# Fitting a Helical Minibinder to a FeoA-Like Domain

A phenylalanine sits beside a proline in a loop of the target, a ferrous iron transporter FeoA-like domain-containing protein from Petrotogaceae. Two helices of an 80-residue minibinder meet this loop and the surface around it. All structures and outcomes described here are computed predictions, plausible but untested by experiment.

Target sequence: MIIPLSSMTQGCSGKIVRYELDEDTKERLISMGLIIGKEIELVHISPFNDPFVYKIEDNKIMLRKSEASKIYVEISEEIIPLLNAKCGKYKVLSCNGGPFFLNKMKNNGIEPGNEIEVLENKGKITIKSLDKIFIIGKGQAKKIICKKEG

Starting binder sequence: SMRLVQEEQLRFMQVIKDLLEEVLPSATISQAEHILDFLKEYKERLEEIFKNYPKMRKELRRIIEKLISIVEKAIKEKKQ

Structure prediction before any mutation:
């Protein structure tokens, strides 16, 4: 699965596959180690959702959201953010957020170790958990890491 | 609450501080100037978001300005 860097969940990694940037910006990022084929990890998202802190090998870089949204990574479909999940059954591996977010997700049956089913992913994500159906937004879904089940 | 928002900002500024300690020694002037631009822009956003919370704003301003000063000093040293 190929997604923009800006759509990654904190703690997830992917392989850089392409840029949609002007040449000057591309040259600057390449000089900082942002090279096609290398693994990149999202280490931290600023509270303003801009900038983003990434790690490439042993080096850290900061990117603007406008830059990160135009760089593309290939991620594993077996372990993905709920934001990018196709319809099917998944096991929740982690939820990345503060206590308020974690309590809200837990109340909907979304917590590490629980099985959920994605019924629809079009703009908003429809989930079945414990025989109840919930709708969550993209901002919430990008903070939840899942593993595809069978 | 704005207290929780301030705490998130403080944690992020610690992430930035650790990043600077790791990357500034080997950074080029161009890379350091890019970081400086980010921090200056980030400071402006902090000032605006906390404009009605002067004690929280002042606390955050002190920290971000120290980080900016660290980068400015590193750039000056690299130009010598």

The loop includes Pro47, Phe48, Asp50 and Pro51. The binder's first helix also contacts target His44, Val53 and Lys60, while its second reaches target Met62 and Arg64.

## Step 1: p.Val15Leu

In short, p.Val15Leu is predicted to bind worse than the starting design. Binder Val15, in the first helix, rests against target His44. With leucine there, the model cannot place the binder reliably, so no new contacts explain the loss. Valine stays.

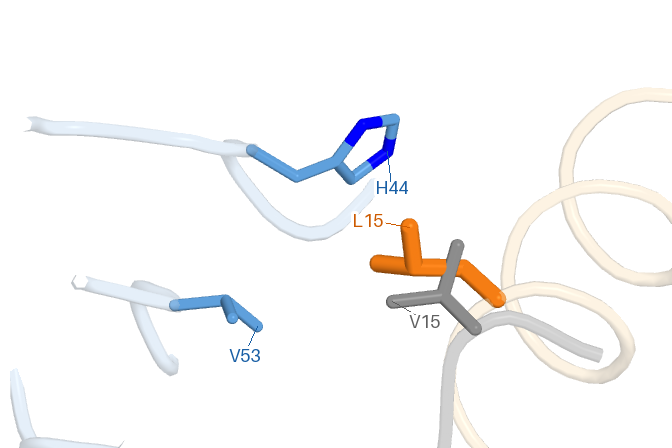
The p.Val15Leu site, with the old side chain in gray, the new one in orange, and target His44 and Val53 in blue. These views use one predicted model apiece and draw its polar contacts as dashes; only those that persist from model to model count as bonds in the text.

## Step 2: p.Arg45Phe

The binder is altered by p.Arg45Phe, and its predicted grip loosens greatly. In the second helix, Arg45 lies against target Phe48, hydrogen-bonds to the backbone of Asp50 and forms a salt bridge with its side chain. Phenylalanine can make neither polar interaction, which may explain why no dependable complex emerges. The starting design stands.

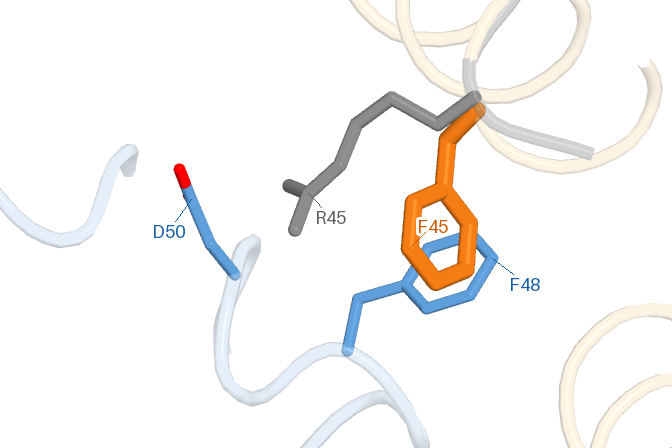
The p.Arg45Phe variant laid onto the earlier design's pose, beside target Phe48 and Asp50.

## Step 3: p.Val5Phe

The outcome of p.Val5Phe is a predicted gain in binding. Valine at this first-helix position makes no lasting contact, whereas phenylalanine reaches target Pro47 and Phe48. Aromatic rings pack well against both, a likely source of the gain. Elsewhere, binder Val15 meets target Val53, and binder Gln31 hydrogen-bonds to target Ser31. This becomes the best design so far.

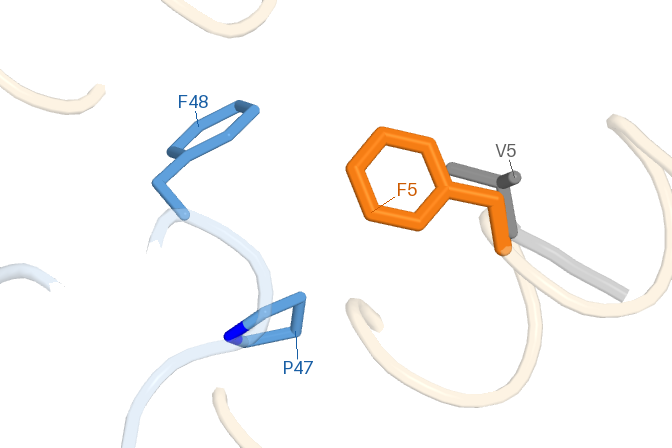
The p.Val5Phe site with target Pro47 and Phe48.

## Step 4: p.Leu46Tyr

For p.Leu46Tyr, the prediction is worse binding. Both side chains touch target Phe48 from the second helix, but nearby binder Tyr42 now loses contact with target Ser46 and Pro51. The bulkier ring may displace its neighbor. Leucine is retained.

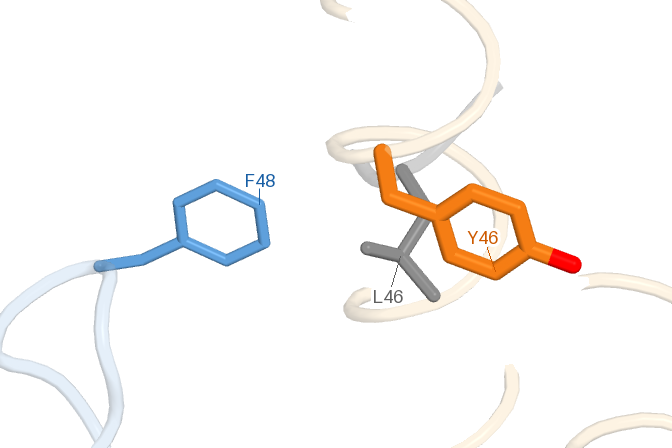
The p.Leu46Tyr mutation beside target Phe48.

## Step 5: p.Phe12Tyr

Introducing p.Phe12Tyr sharply loosens the modelled grip. Phe12, in the first helix, nestles against target Ser46, Pro47 and Pro51, while the tyrosine variant finds no convincing position on the target. Only a hydroxyl has been added, suggesting that the site lacks either room or a hydrogen-bond partner for it. The mutation is dropped.

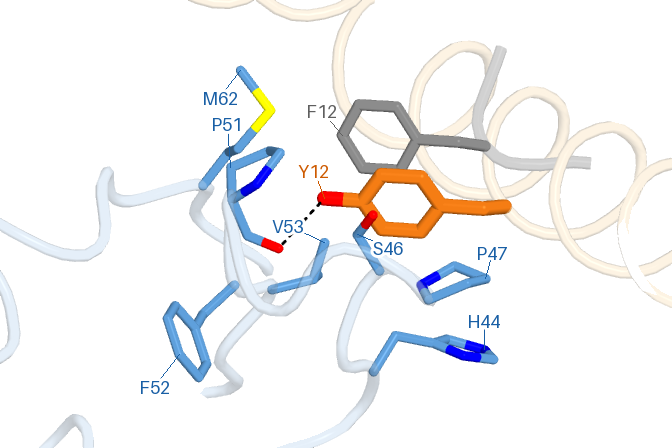
The p.Phe12Tyr site among target His44, Ser46, Pro47, Pro51, Phe52, Val53 and Met62.

## Step 6: p.Ile49Ala

The result of p.Ile49Ala is a gain in computed binding. Alanine touches target Phe48 from the second helix, as isoleucine does. Binder Ile16 gains contact with target Met62, although binder Leu19 leaves target Val53 and the hydrogen bond to target Ser31 disappears. A small, helix-favoring residue may accommodate Phe48 more comfortably. Ala49 joins Phe5 in the best design so far.

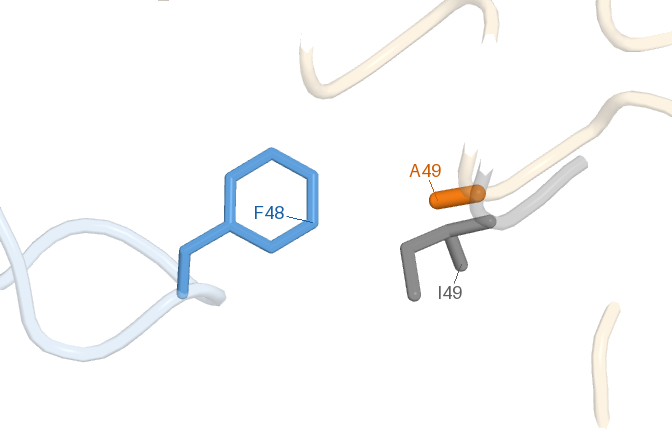
The p.Ile49Ala mutation next to target Phe48.

## Step 7: p.Glu22Trp

In brief, p.Glu22Trp is expected to change binding little. Glu22, in the first helix, forms a salt bridge with target Lys60, whereas tryptophan only grazes target Asp58. Other contacts come and go, so the salt bridge is perhaps dispensable or its loss offset. Glutamate stays.

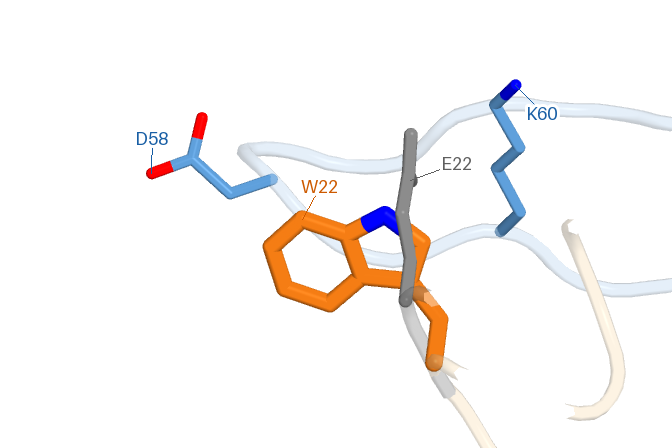
The p.Glu22Trp site with target Asp58 and Lys60.

## Step 8: p.Arg45Phe

The binder, now carrying Phe5 and Ala49, again receives p.Arg45Phe. Its predicted hold becomes far weaker. Arginine touches target Phe48 and bonds to the Asp50 backbone, but the variant has no trustworthy placement. The accepted mutations apparently cannot compensate for losing that polar link, and arginine remains.

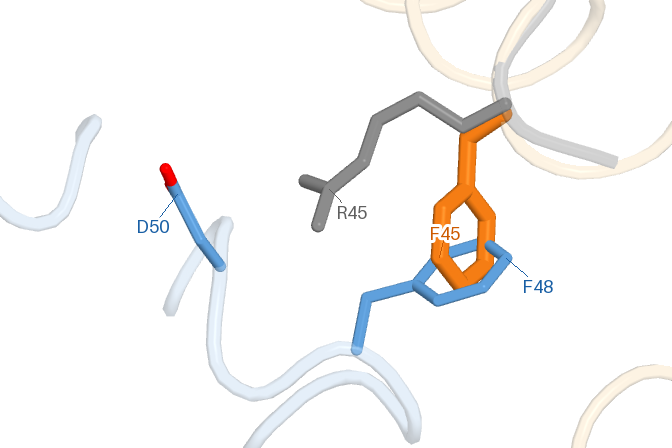
The p.Arg45Phe variant superimposed on the earlier design's pose, with target Phe48 and Asp50.

## Step 9: p.Arg45Lys

The outcome of p.Arg45Lys is no real change in predicted binding. Lysine preserves both the packing against target Phe48 and the hydrogen bond to the Asp50 backbone. Another long side chain with a donor at its tip seems able to do arginine's job, but the mutation is not adopted.

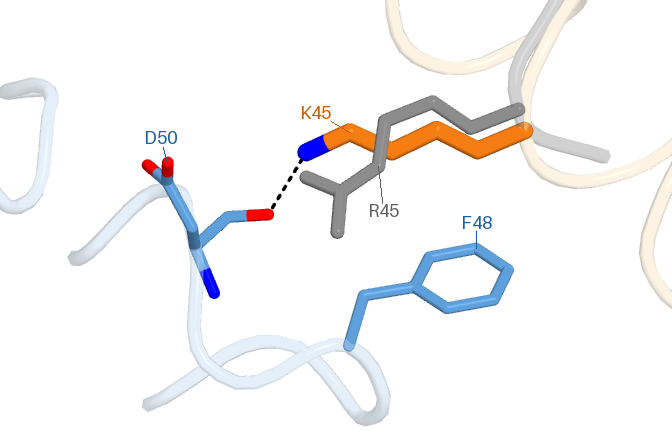
The p.Arg45Lys site with target Phe48 and Asp50.

## Step 10: p.Phe38Ile

For p.Phe38Ile, the forecast is better binding. Both residues contact target Pro51, Met62, Leu63 and Arg64 from the second helix. With isoleucine, binder His34 gains packing against target Met32 and a hydrogen bond to the Met62 backbone, and binder Leu39 reaches Met62. Binder Phe12 and Ile16 give up some contacts. Removing the ring may let the second helix settle more snugly. Ile38 is carried forward.

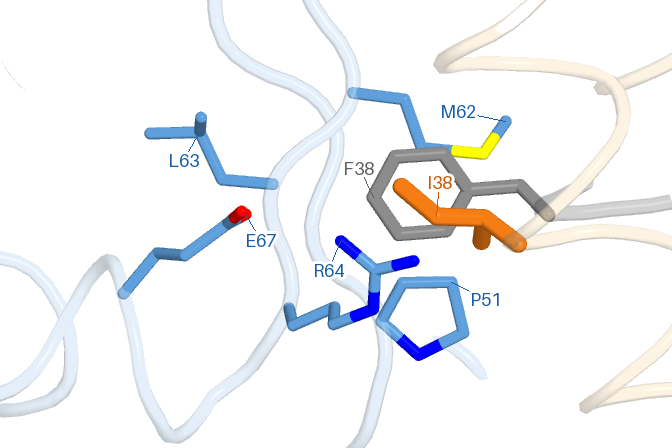
The p.Phe38Ile site among target Pro51, Met62, Leu63, Arg64 and Glu67.

## Step 11: p.Val15Lys

Altering the binder by p.Val15Lys leaves its modelled grip about the same. Lysine lies against target His44 as valine does, probably through its flexible hydrocarbon stem. Size alone is therefore unlikely to explain the leucine result, although that comes from an earlier design. Valine is kept.

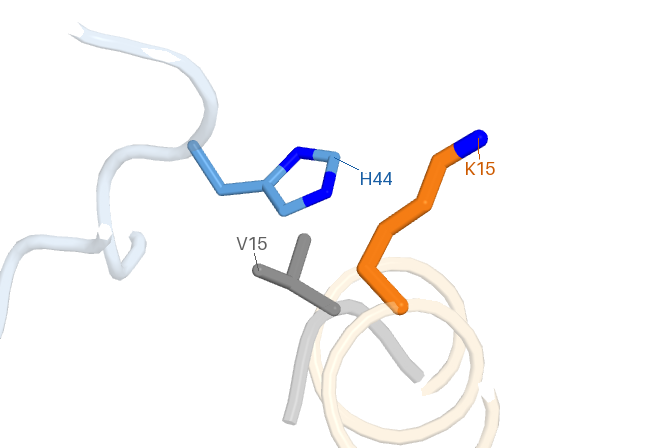
The p.Val15Lys mutation beside target His44.

## Step 12: p.Arg45Tyr

The result of p.Arg45Tyr is essentially unchanged computed binding. Tyrosine keeps the packing against target Phe48 and Asp50, and replaces arginine's salt bridge and backbone bond with its own hydrogen bond to Asp50. The contrast with phenylalanine, tested in earlier designs, suggests that hydrogen bonding matters more here than charge. Arginine stays.

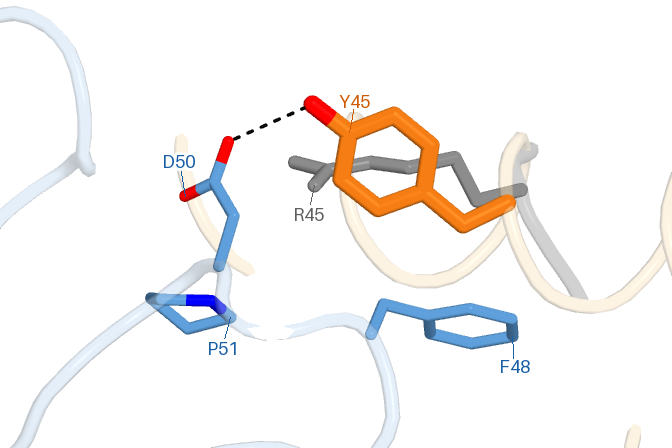
The p.Arg45Tyr site with target Phe48, Asp50 and Pro51.

## Step 13: p.Ile38Gln

In short, p.Ile38Gln is predicted to make little difference. Glutamine loses isoleucine's contact with target Pro51, still touches Met62, Leu63 and Arg64, and hydrogen-bonds to the backbones of Met62 and Arg64. These bonds may just repay the lost packing and the cost of stripping water from the amide. Isoleucine is retained.

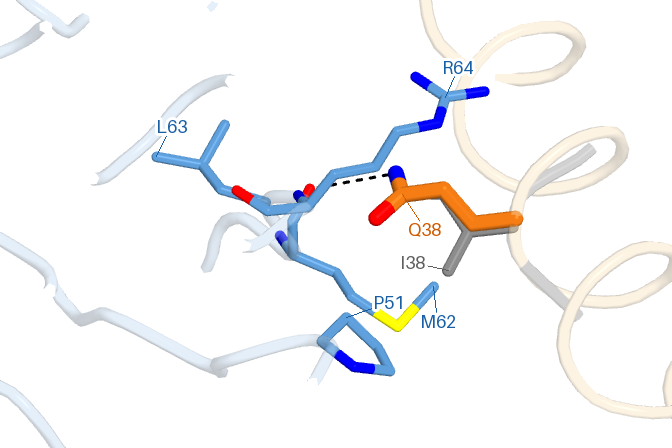
The p.Ile38Gln site among target Pro51, Met62, Leu63 and Arg64.

## Step 14: p.Glu22Lys

A charge is reversed by p.Glu22Lys, and the binder's expected grip holds steady. The salt bridge to target Lys60 gives way to a hydrogen bond with the backbone of target Asp58. Together with the tryptophan result, this suggests a permissive position. The best design so far keeps glutamate.

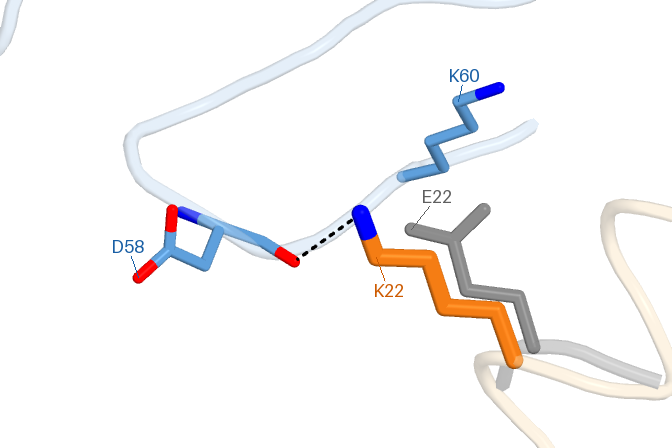
The p.Glu22Lys mutation with target Asp58 and Lys60.

## Step 15: p.Ala49Ser

The outcome of p.Ala49Ser is no appreciable shift in predicted binding. Serine touches target Phe48 as alanine does, and the other contacts persist. Small size, which the two share, is plausibly what suits this position. Alanine remains.

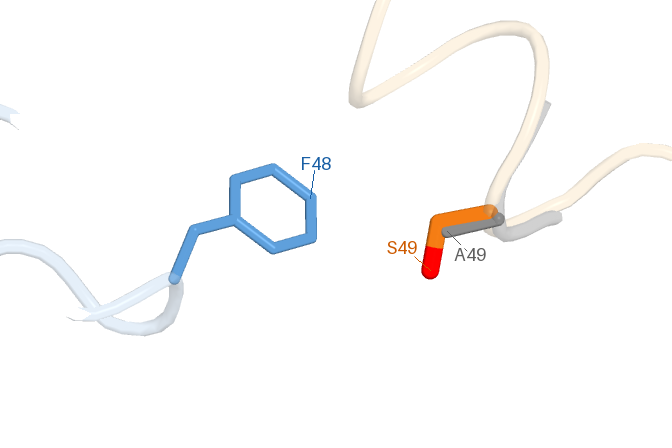
The p.Ala49Ser site next to target Phe48.

## Step 16: p.Leu39Phe

For p.Leu39Phe, the prediction is much the same binding. Either side chain meets target Met62 from the second helix, and binder Ile16 regains contact with that methionine. Its flexible side chain may adapt to either hydrophobic partner. Leucine is kept.

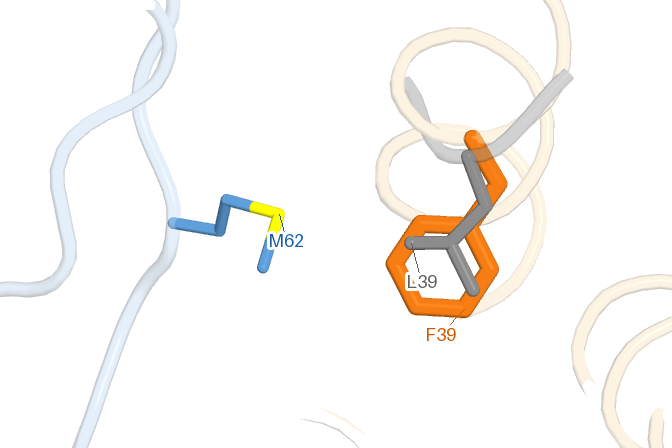
The p.Leu39Phe mutation beside target Met62.

## What the target wants from a binder

The best design overall comes from step 10 and combines p.Val5Phe, p.Phe38Ile and p.Ile49Ala. It is predicted to bind far better than the start, with a confidently modelled interface.

Final binder sequence: SMRLFQEEQLRFMQVIKDLLEEVLPSATISQAEHILDILKEYKERLEEAFKNYPKMRKELRRIIEKLISIVEKAIKEKKQ

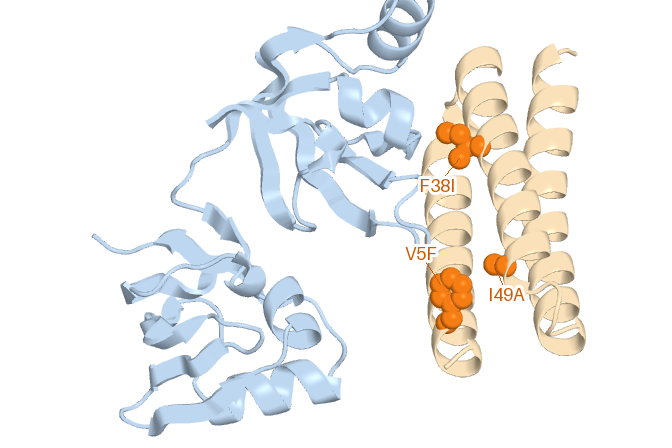
The whole final complex, with the target in pale blue, the binder in pale orange and side chains that differ from the start as orange spheres.

The predictions favor a binder that closely surrounds target Pro47 and Phe48. On the first helix, this means phenylalanine at positions 5 and 12. On the second, it means leucine at 46 beside Tyr42, and a small residue, alanine or serine, at 49. Binder position 45 appears to need a side chain that both lies against target Phe48 and hydrogen-bonds to Asp50, as arginine, lysine and tyrosine do.

Along the target strand bearing Met62, the predictions favor isoleucine or glutamine over phenylalanine at binder position 38. There is latitude at binder position 39 (leucine or phenylalanine), 15 (valine or lysine) and 22 (either charge, or tryptophan). The binder residues to avoid, according to the model, are leucine at 15, tyrosine at 46 and, above all, tyrosine at 12 and phenylalanine at 45.